Designing a binder for a mixed-charge groove on a DUF6318 domain-containing protein

How can one small protein satisfy a surface that is greasy, acidic and basic within a few steps? That is the problem posed by this site on a DUF6318 domain-containing protein from Cellulomonas. Everything here, structures and outcomes alike, is a model's prediction; nothing was measured in a laboratory.

The target's sequence: MPPVPGTDPTTRPQRPAAFDGPADKESAGAIAEYYLHLFAYAAATHDLDEMKELTSSTCTYCNKLIDLIEQYEAEGVVTEGGAIRVDDIAVMDRSDTLFTATVTYTQAASREIGPGGDVVAEGSGGKRVHEIDVLKHEGSWVVTAWLSR

The starting binder, a 92-residue minibinder: MKKKLSDRQLVLLFIFPRAFEEYINIYYDDDDLDPEVQVLDFVNSLDPEQKEIYRELVGVFDEDEFVELMLDYDPDSSPEAIAELFIKKLKR

The predicted pose of the binder on its target:
Amino acid sequence: MPPVPGTDPTTRPQRPAAFDGPADKESAGAIAEYYLHLFAYAAATHDLDEMKELTSSTCTYCNKLIDLIEQYEAEGVVTEGGAIRVDDIAVMDRSDTLFTATVTYTQAASREIGPGGDVVAEGSGGKRVHEIDVLKHEGSWVVTAWLSR
Amino acid sequence: MKKKLSDRQLVLLFIFPRAFEEYINIYYDDDDLDPEVQVLDFVNSLDPEQKEIYRELVGVFDEDEFVELMLDYDPDSSPEAIAELFIKKLKR
Repeated sequence: MPPVPGTDPTTRPQRPAAFDGPADKESAGAIAEYYLHLFAYAAATHDLDEMKELTSSTCTYCNKLIDLIEQYEAEGVVTEGGAIRVDDIAVMDRSDTLFTATVTYTQAASREIGPGGDVVAEGSGGKRVHEIDVLKHEGSWVVTAWLSR
Repeated sequence: MKKKLSDRQLVLLFIFPRAFEEYINIYYDDDDLDPEVQVLDFVNSLDPEQKEIYRELVGVFDEDEFVELMLDYDPDSSPEAIAELFIKKLKR
């Protein structure tokens, strides 16, 4: 299969201007996209600081991914690949401050490489359609749910 | 008699149905368990502050009715509409 072009996952994503902007659909979409790139970045680098800052304890899937990345760091497992290209974002406002972003994205194949150089896991990549809920609460944005549909 | 929910409770009413749907999507098949068991399992997965808010909400709503509302919500409804549905279901 041809490689999927996407953002280099080892490059730290920059916070979008949306963090300082109003609570609206455009901002929410930017936050959701940023969060997806944070996930790819954290998987590639084990740098979870920003992802953890944005993740609500209510987001079970988010926290399972964070736990897995922490496990990989502890075991010396390095993730290669997994670049993400966001193809579309459709945002529904749930309230003045809560939004659901339906994100269509393509993820490149990935490999998890153990400390001895062995491949311990693989992801085939592919096209995905996920819903990411974002909330602006007390001046801050937070991800409250992440669903595959 | 109409009960007043705190701002914290209202925020979490906006969040709980979606978080529950996510939790069930991860851990359950469609026909695995009684819906009441699934909701209680989800609640037990929450942090202590959120568990406390759940207990406050169950003290205001009938527990079976709250479970039914969490399972039957319209995912396209606004959180305000969901909260109004819960308020209409309040027991005296």

What does the site offer? The target presents leucines (Leu98, Leu135, Leu147), two acids (Glu131, Asp133), two arginines (Arg94, Arg149) and a polar helix edge around Thr60, Tyr61 and Lys64. The binder lays its first helix across them. Its Arg18 pairs with both acids, Phe14 and Ile15 cover greasy and threonine surface, and Ile26 sits against the helix edge.

Take the mutant p.Phe16Tyr/Pro17Leu/Asn25Gln/Tyr54Leu. Asn25, late in helix 1, only grazes the target's Ser148; the other three residues have no steady target contact. Is predicted binding up, down or flat?

Up, by a large margin, so all four mutations are carried forward. Gln25 now packs against the target's Leu147 and Ser148 and hydrogen-bonds to Ser148's side chain and backbone. The longer side chain probably helps, but the four mutations arrive together and none can claim the credit.

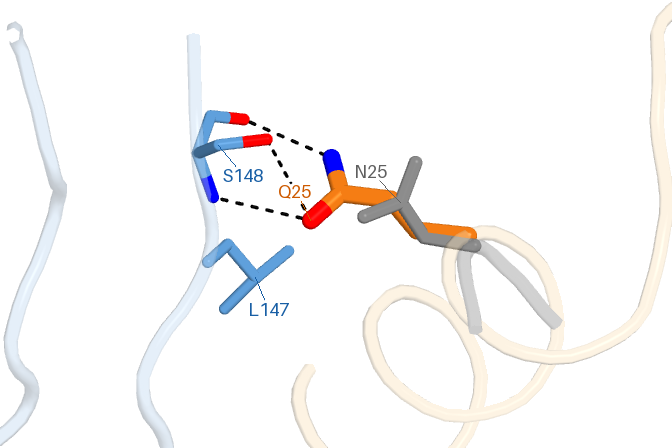
The p.Asn25Gln mutation with the target's Leu147 and Ser148; the old side chain is gray, the new one orange and the target's residues blue. Each close-up shows one of several predicted models, with close polar atoms joined by dashes; the discussion ignores those that don't recur across predictions.

How does p.Phe14Tyr/Arg18Lys/Glu22Leu/Ile26Thr fare in the predictions compared with the running best? All four positions are on helix 1. Phe14 packs on the target's Arg94 and Leu98, Arg18 pairs with Glu131 and Asp133, Glu22 hydrogen-bonds to the backbone of Thr60 and Tyr61, and Ile26 packs on Thr60, Tyr61 and Lys64.

It fares far worse, and the running best stands. The model finds no placement it trusts, so there are no new contacts to read. Thr26 is smaller and more polar than isoleucine, which may weaken the hold on the helix edge, though the group hides each mutation's share.

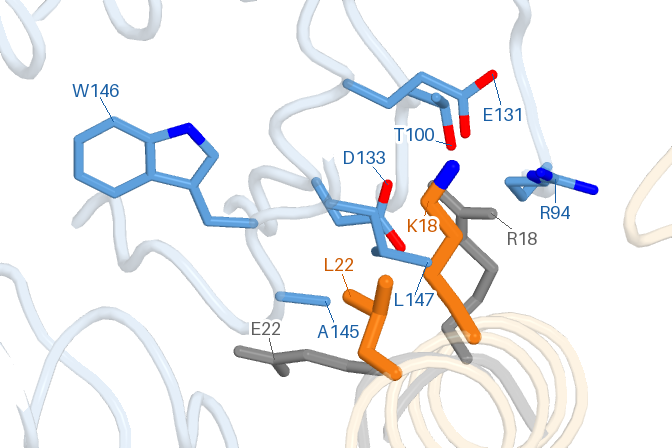
The p.Glu22Leu and p.Arg18Lys mutations, laid onto the earlier design's pose, with the target's Arg94, Thr100, Glu131, Asp133, Ala145, Trp146 and Leu147.

Which way does predicted affinity move with p.Ile24Val/Asp62Thr/Asp76Pro/Pro79Asp? Pro79, at the start of helix 5, packs on the target's Asp93, and Asp76, in a loop, brushes Arg149. Ile24 and Asp62 have no steady target contact.

Nowhere much; it is about the same, and the mutations are not kept. None of the four new residues holds the target steadily. Elsewhere Phe14 loses Arg94 and Leu98 and Glu21 loses Leu147, while Val11 gains Leu98 and both Arg18 and Tyr73 gain Arg94. These gains and losses may roughly cancel.

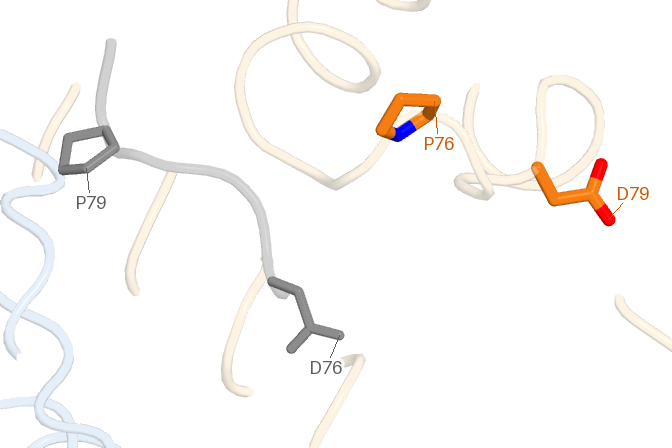
The p.Pro79Asp and p.Asp76Pro mutations, with the old binder laid onto the new pose; no target residue is close enough to be drawn.

Is predicted binding up, down or flat for p.Glu22Ser/Asp76Arg? Glu22 touches a run of target residues, Cys59 to Tyr61 plus Trp146 and Leu147, with hydrogen bonds to the backbone of Thr60 and Tyr61. Asp76 just reaches Arg149.

Flat, and the running best stays. Ser22 keeps only Leu147, Arg76 skims Met92 and Arg94, and Ile15 lets go of Leu98. Losing so many contacts at little net cost suggests that Glu22 contributes less than its contact list implies.

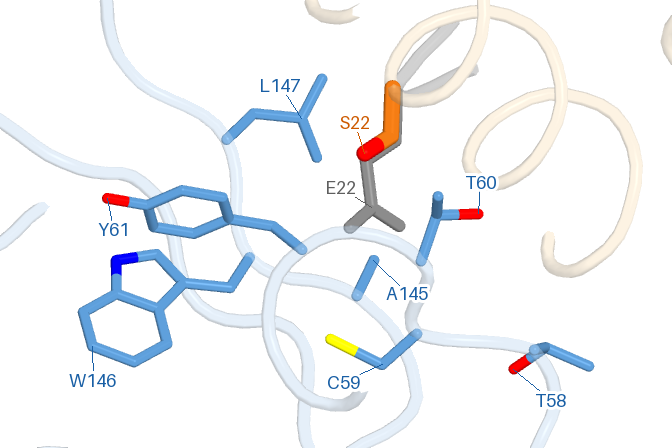
The p.Glu22Ser mutation with the target's Thr58, Cys59, Thr60, Tyr61, Ala145, Trp146 and Leu147.

How does p.Arg18Asp/Pro79Lys compare with the running best in the predictions? Arg18 sits mid-helix, paired with the target's Glu131 and Asp133 despite having Arg94 nearby. Pro79 packs on Asp93.

It fares far worse and is dropped, with no reliable pose. An aspartate at position 18 would face two acids with a matching negative charge, a likely source of repulsion, though Pro79Lys may contribute.

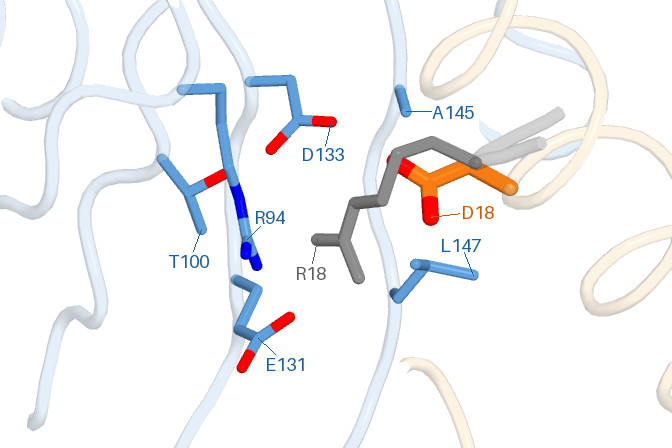
The p.Arg18Asp mutation with the target's Arg94, Thr100, Glu131, Asp133, Ala145 and Leu147.

Which direction does predicted affinity take with p.Val11Thr/Gln50Asp? Val11, near the start of helix 1, lightly touches the target's Ser95, Thr97, Leu98 and Leu135. Gln50, on helix 3, hydrogen-bonds to Ser57's side chain and backbone.

Upward, and both mutations join the running best. Thr11 hydrogen-bonds to Ser95, and Asp50 keeps its bond to Ser57's side chain. Unchanged Asp7 now packs on Asp96 and hydrogen-bonds to its backbone, despite the like charge, while Phe14 loses Leu98. Threonine's polarity probably suits Ser95, but the pair is not separated.

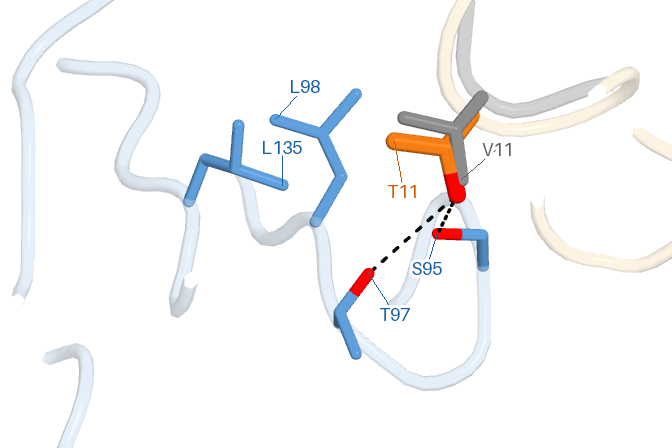
The p.Val11Thr mutation with the target's Ser95, Thr97, Leu98 and Leu135.

Does p.Phe14Ala/Arg18Glu/Glu22His/Tyr23Leu send predicted binding up, down or flat? Phe14 packs on the target's Arg94, Arg18 pairs with Glu131 and Asp133, Glu22 spans Cys59 to Tyr61 plus Trp146 and Leu147, and Tyr23 grazes Thr60.

Down, steeply, and none of it is kept. The model offers no dependable pose. Glu18 would set a negative charge before two acids, a plausible problem, while Ala14 gives up an aromatic ring; their shares cannot be divided.

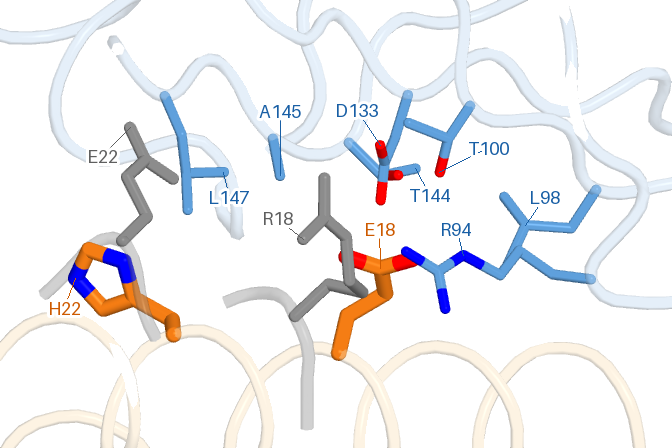
The p.Glu22His and p.Arg18Glu mutations, laid onto the earlier design's pose, with the target's Arg94, Leu98, Thr100, Asp133, Thr144, Ala145 and Leu147.

How does p.Asp7Leu/Ala19Asp fare in the model's ranking against the running best? Asp7, at the start of helix 1, packs on the target's Asp96 and hydrogen-bonds to its backbone. Ala19, mid-helix, only brushes Thr58.

It fares far worse, so the running best is unchanged, and the binding pose is lost to the model. A leucine side chain cannot make Asp7's hydrogen bond, which may matter, but Ala19Asp could be equally to blame.

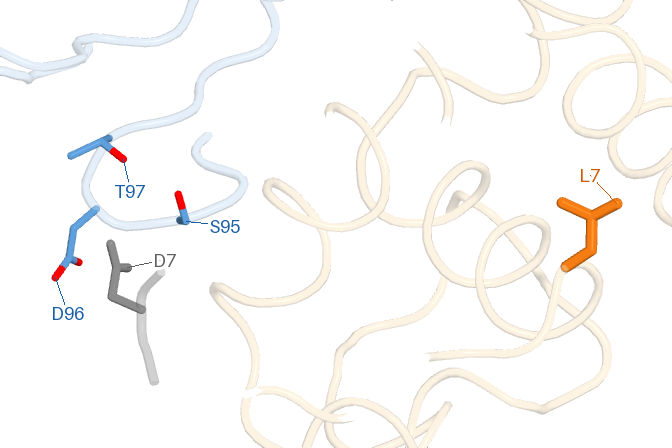
The p.Asp7Leu mutation, laid onto the earlier design's pose, with the target's Ser95, Asp96 and Thr97.

Where does predicted affinity go with p.Glu22Gly/Asp47Thr/Lys89Tyr? Glu22 still has its broad contacts with the target's Cys59, Thr60, Tyr61, Trp146 and Leu147. Asp47, in a loop, touches Ser57 faintly, and Lys89, on helix 5, has no steady contact.

Upward, and all three mutations are carried forward. Yet Gly22 merely skims Thr60 and Leu147, and Thr47 and Tyr89 have no steady target contact. The contacts do not explain the gain; they show only that Glu22's reach is dispensable in this group.

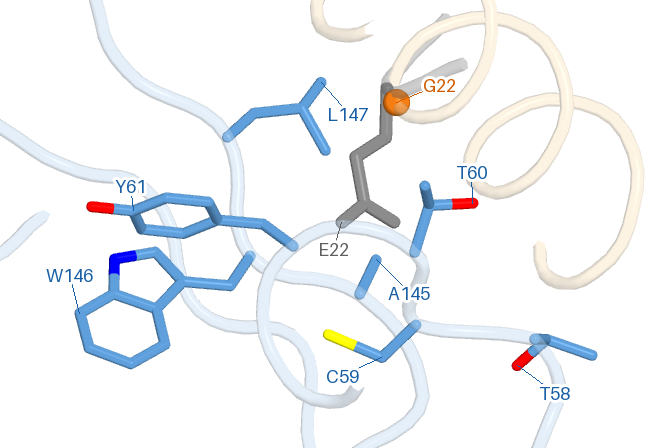
The p.Glu22Gly mutation with the target's Thr58, Cys59, Thr60, Tyr61, Ala145, Trp146 and Leu147.

Up, down or flat: what is predicted for p.Arg18Lys/Ala19His/Tyr23Phe/Gln25Lys? Arg18 pairs with and packs on the target's Glu131 and Asp133, Ala19 packs on Thr58, Tyr23 grazes Thr60, and Gln25 holds Leu147 and Ser148.

Down, so the running best stays. Lys18 keeps both salt bridges, His19 stays on Thr58 and Phe23 still grazes Thr60. Lys25 keeps the bond to Ser148's backbone but loses its packing and the side-chain bond. Its positive charge now lies near Arg149, a likely though unisolated cost.

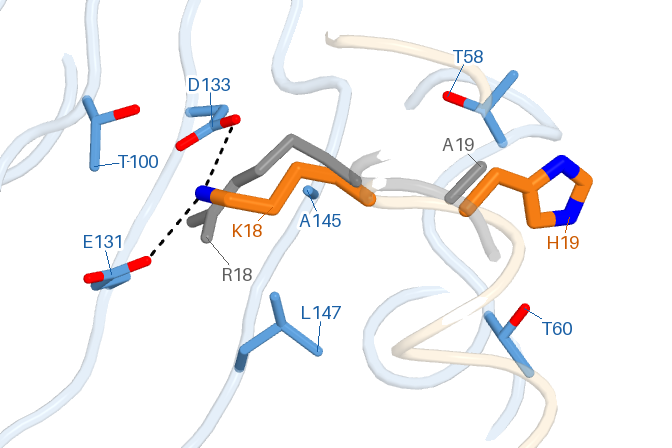
The p.Arg18Lys and p.Ala19His mutations with the target's Thr58, Thr60, Thr100, Glu131, Asp133, Ala145 and Leu147.

How does p.Leu5Tyr/Phe20Leu/Ile53Glu fare in the predictions beside the running best? Leu5 lies in a loop, Phe20 on helix 1 and Ile53 on helix 3, and none steadily touches the target.

It fares worse and is set aside. The new residues do not touch the target either. Phe14 gains Leu98, Ile15 gains Leu135 and Tyr16 gains Thr58, against one loss, Leu10 from Ser95. The contacts do not account for the drop.

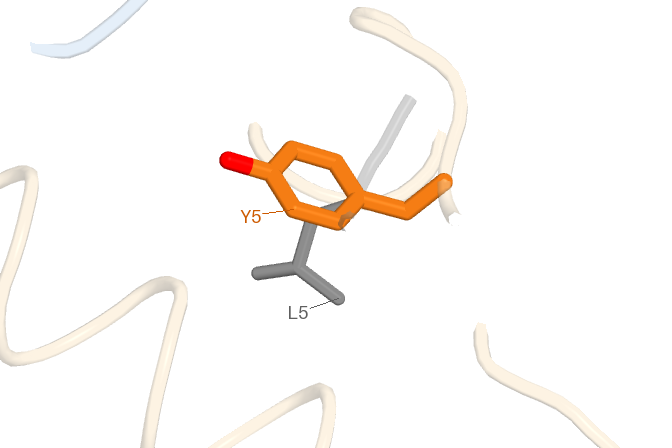
The p.Leu5Tyr mutation; no target residue is close enough to be drawn.

Which direction does predicted affinity move with p.Leu5Tyr/Phe20Leu/Glu21Ile? Leu5 and Phe20 again lack steady target contacts, while Glu21, on helix 1, packs on the target's Leu147.

Downward, and nothing is kept. Ile21 still packs on Leu147 and Arg18 gains Arg94, but Gln25 loses Ser148. That loss may contribute; the mutations remain entangled.

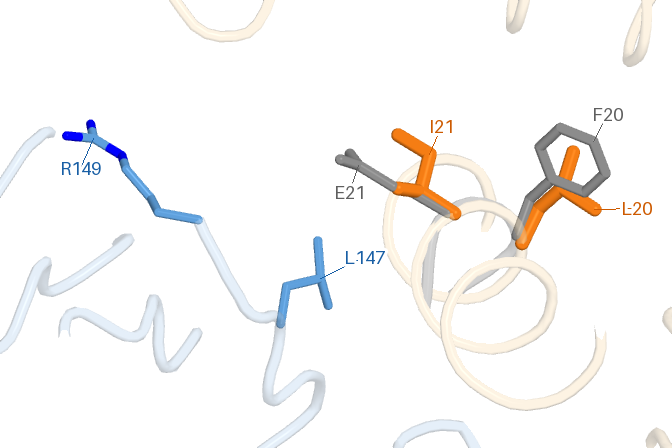
The p.Glu21Ile and p.Phe20Leu mutations with the target's Leu147 and Arg149.

Is predicted binding up, down or flat for p.Ile15Met/Arg18His? Ile15 packs on the target's Thr58, Leu98 and Thr144, and Arg18 pairs with Glu131 and Asp133.

Down, leaving the running best in place. Met15 keeps only Thr144. His18 packs on and hydrogen-bonds to Asp133 but loses both salt bridges, plausibly because histidine is shorter and usually carries little positive charge.

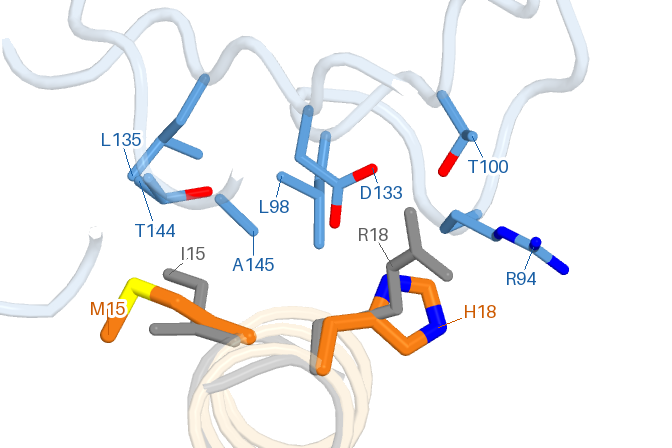
The p.Arg18His and p.Ile15Met mutations with the target's Arg94, Leu98, Thr100, Asp133, Leu135, Thr144 and Ala145.

How does p.Asp7Ser/Arg18Asn/Tyr23Arg/Tyr73Lys compare with the running best in the model's view? Asp7 holds the target's Asp96, Arg18 pairs with the two acids, Tyr23 grazes Thr60, and Tyr73, on helix 4, grazes Arg94.

It fares far worse and is rejected, without a pose worth interpreting. Asn18 has no charge to answer the acids, one probable weakness among four simultaneous mutations.

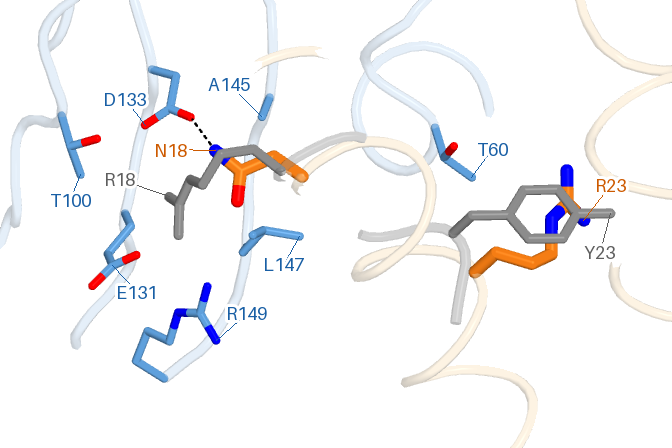
The p.Arg18Asn and p.Tyr23Arg mutations with the target's Thr60, Thr100, Glu131, Asp133, Ala145, Leu147 and Arg149.

Which way does predicted affinity go with p.Phe14Trp/Arg18Tyr/Glu21Phe/Gln25Leu? Phe14 packs on the target's Arg94, Arg18 pairs with Glu131 and Asp133, Glu21 packs on Leu147, and Gln25 packs on Leu147 and Ser148, with hydrogen bonds to the latter.

Downward, sharply; the running best remains, and the model cannot settle the complex. Tyr18 lacks arginine's positive charge and Leu25 cannot hydrogen-bond through its side chain, so lost polar pairing is a reasonable suspicion.

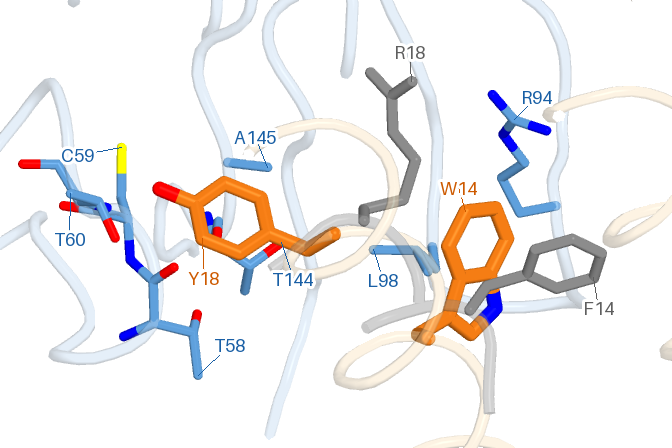
The p.Arg18Tyr and p.Phe14Trp mutations, laid onto the earlier design's pose, with the target's Thr58, Cys59, Thr60, Arg94, Leu98, Thr144 and Ala145.

Up, down or flat: where does p.Ile15Tyr/Arg18Thr/Ala19Asn/Tyr73Trp leave predicted binding? Ile15 packs on the target's Thr58, Leu98 and Thr144, Arg18 pairs with both acids, Ala19 packs on Thr58, and Tyr73 grazes Arg94.

Down, by a large margin, and the running best holds. No believable pose emerges. Thr18 is short and uncharged, so it cannot replace the salt bridges; the bulkier Tyr15 may add to the trouble.

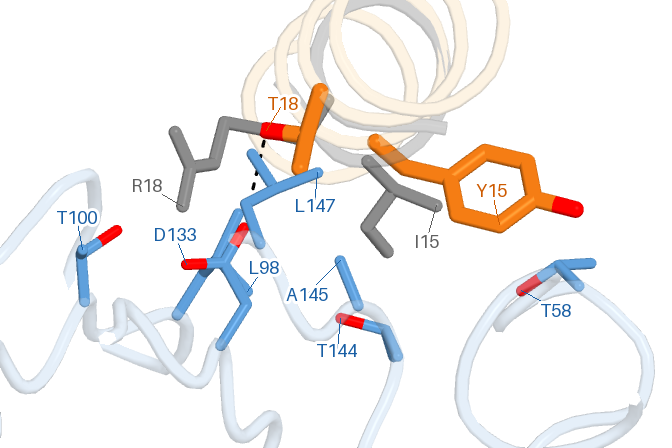
The p.Arg18Thr and p.Ile15Tyr mutations with the target's Thr58, Leu98, Thr100, Asp133, Thr144, Ala145 and Leu147.

How does p.Arg18Asp/Tyr27Asp fare in prediction against the running best? Arg18 pairs with the target's Glu131 and Asp133, and Tyr27, near the end of helix 1, packs on Thr60.

It fares far worse and is not adopted. This time the contacts are visible: Asp18 forms a salt bridge with Arg94 but sits near Asp133 with the same charge, and Asp27 has no steady contact. Ile15 gains Leu135, while Gln25 loses Ser148 and Asp50 loses Ser57. Repulsion at position 18 probably outweighs the new pairing.

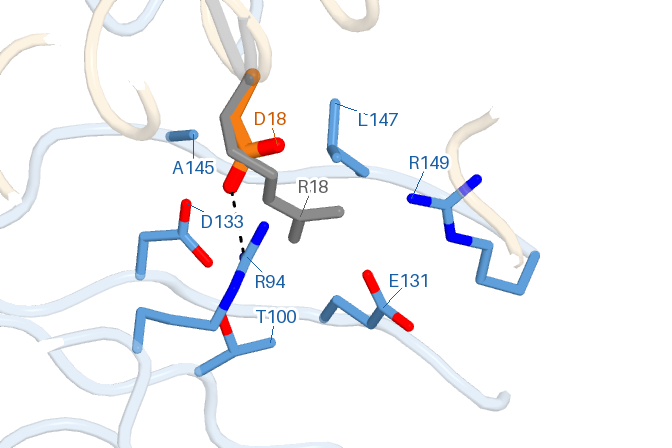
The p.Arg18Asp mutation with the target's Arg94, Thr100, Glu131, Asp133, Ala145, Leu147 and Arg149.

Which direction does predicted affinity take with p.Phe14Tyr/Arg18Thr/Ile26Leu/Tyr73Phe? Phe14 packs on the target's Arg94, Arg18 pairs with the acids, Ile26 packs on Thr60, Tyr61 and Lys64, and Tyr73 grazes Arg94.

Downward, so the running best stays as it was. Tyr14 gains a hydrogen bond to Arg94 and packing on Leu98, but Thr18 barely meets Asp133, Ala145 and Leu147. Leu26 loses Lys64, Phe73 loses its touch, and Gln25 releases Leu147 and Ser148. The missing salt bridges are a likely cost that Tyr14 does not repay.

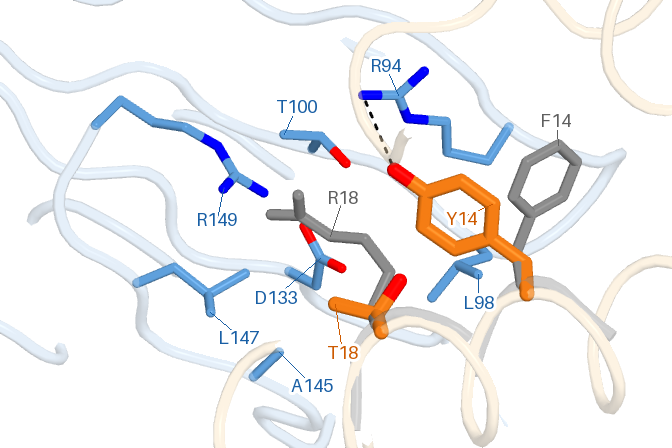
The p.Arg18Thr and p.Phe14Tyr mutations with the target's Arg94, Leu98, Thr100, Asp133, Ala145, Leu147 and Arg149.

Which design ends up on top? It is the p.Glu22Gly/Asp47Thr/Lys89Tyr mutant, which also carries Phe16Tyr, Pro17Leu, Asn25Gln, Tyr54Leu, Val11Thr and Gln50Asp. It is predicted to be far better than the start.

The overall best design: MKKKLSDRQLTLLFIYLRAFEGYIQIYYDDDDLDPEVQVLDFVNSLTPEDKEILRELVGVFDEDEFVELMLDYDPDSSPEAIAELFIKYLKR

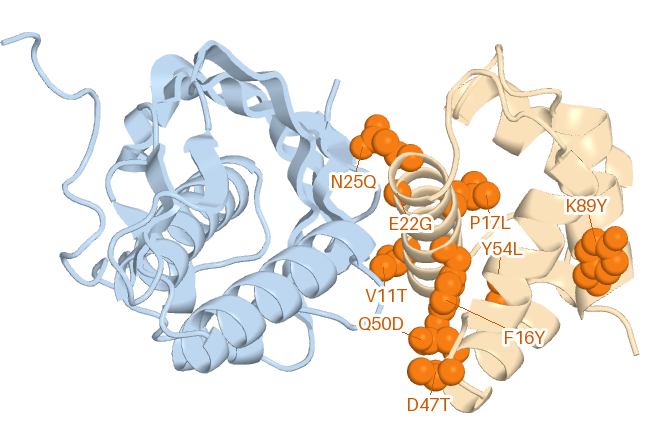
The whole final complex, with the target pale blue, the binder pale orange and the side chains that differ from the start shown as orange spheres.

What, then, does this target want from a binder? The predictions favor a first helix with arginine at position 18, facing Glu131 and Asp133. Every mutant that replaces it ranks lower, including one whose lysine keeps both salt bridges, though other mutations always come along. Acids there look especially risky.

Around it, the predictions favor isoleucine at 15 and 26 for packing, phenylalanine at 14 against Arg94, and glutamine at 25 for Leu147 and Ser148. Near the ends of the contact area, they favor aspartate at 7 for Asp96's backbone, threonine at 11 for Ser95, and aspartate at 50 for Ser57. These are preferences drawn from grouped mutations, not isolated effects.

What should be avoided? Chiefly, trading away Arg18's positive charge, or placing a lysine at 25 near Arg149. Position 22 is more forgiving: serine ranks level and glycine sits in the best design, so a long contact list is no proof of importance. Nor is a lack of contact proof of safety, since mutations away from the target also accompany predicted losses.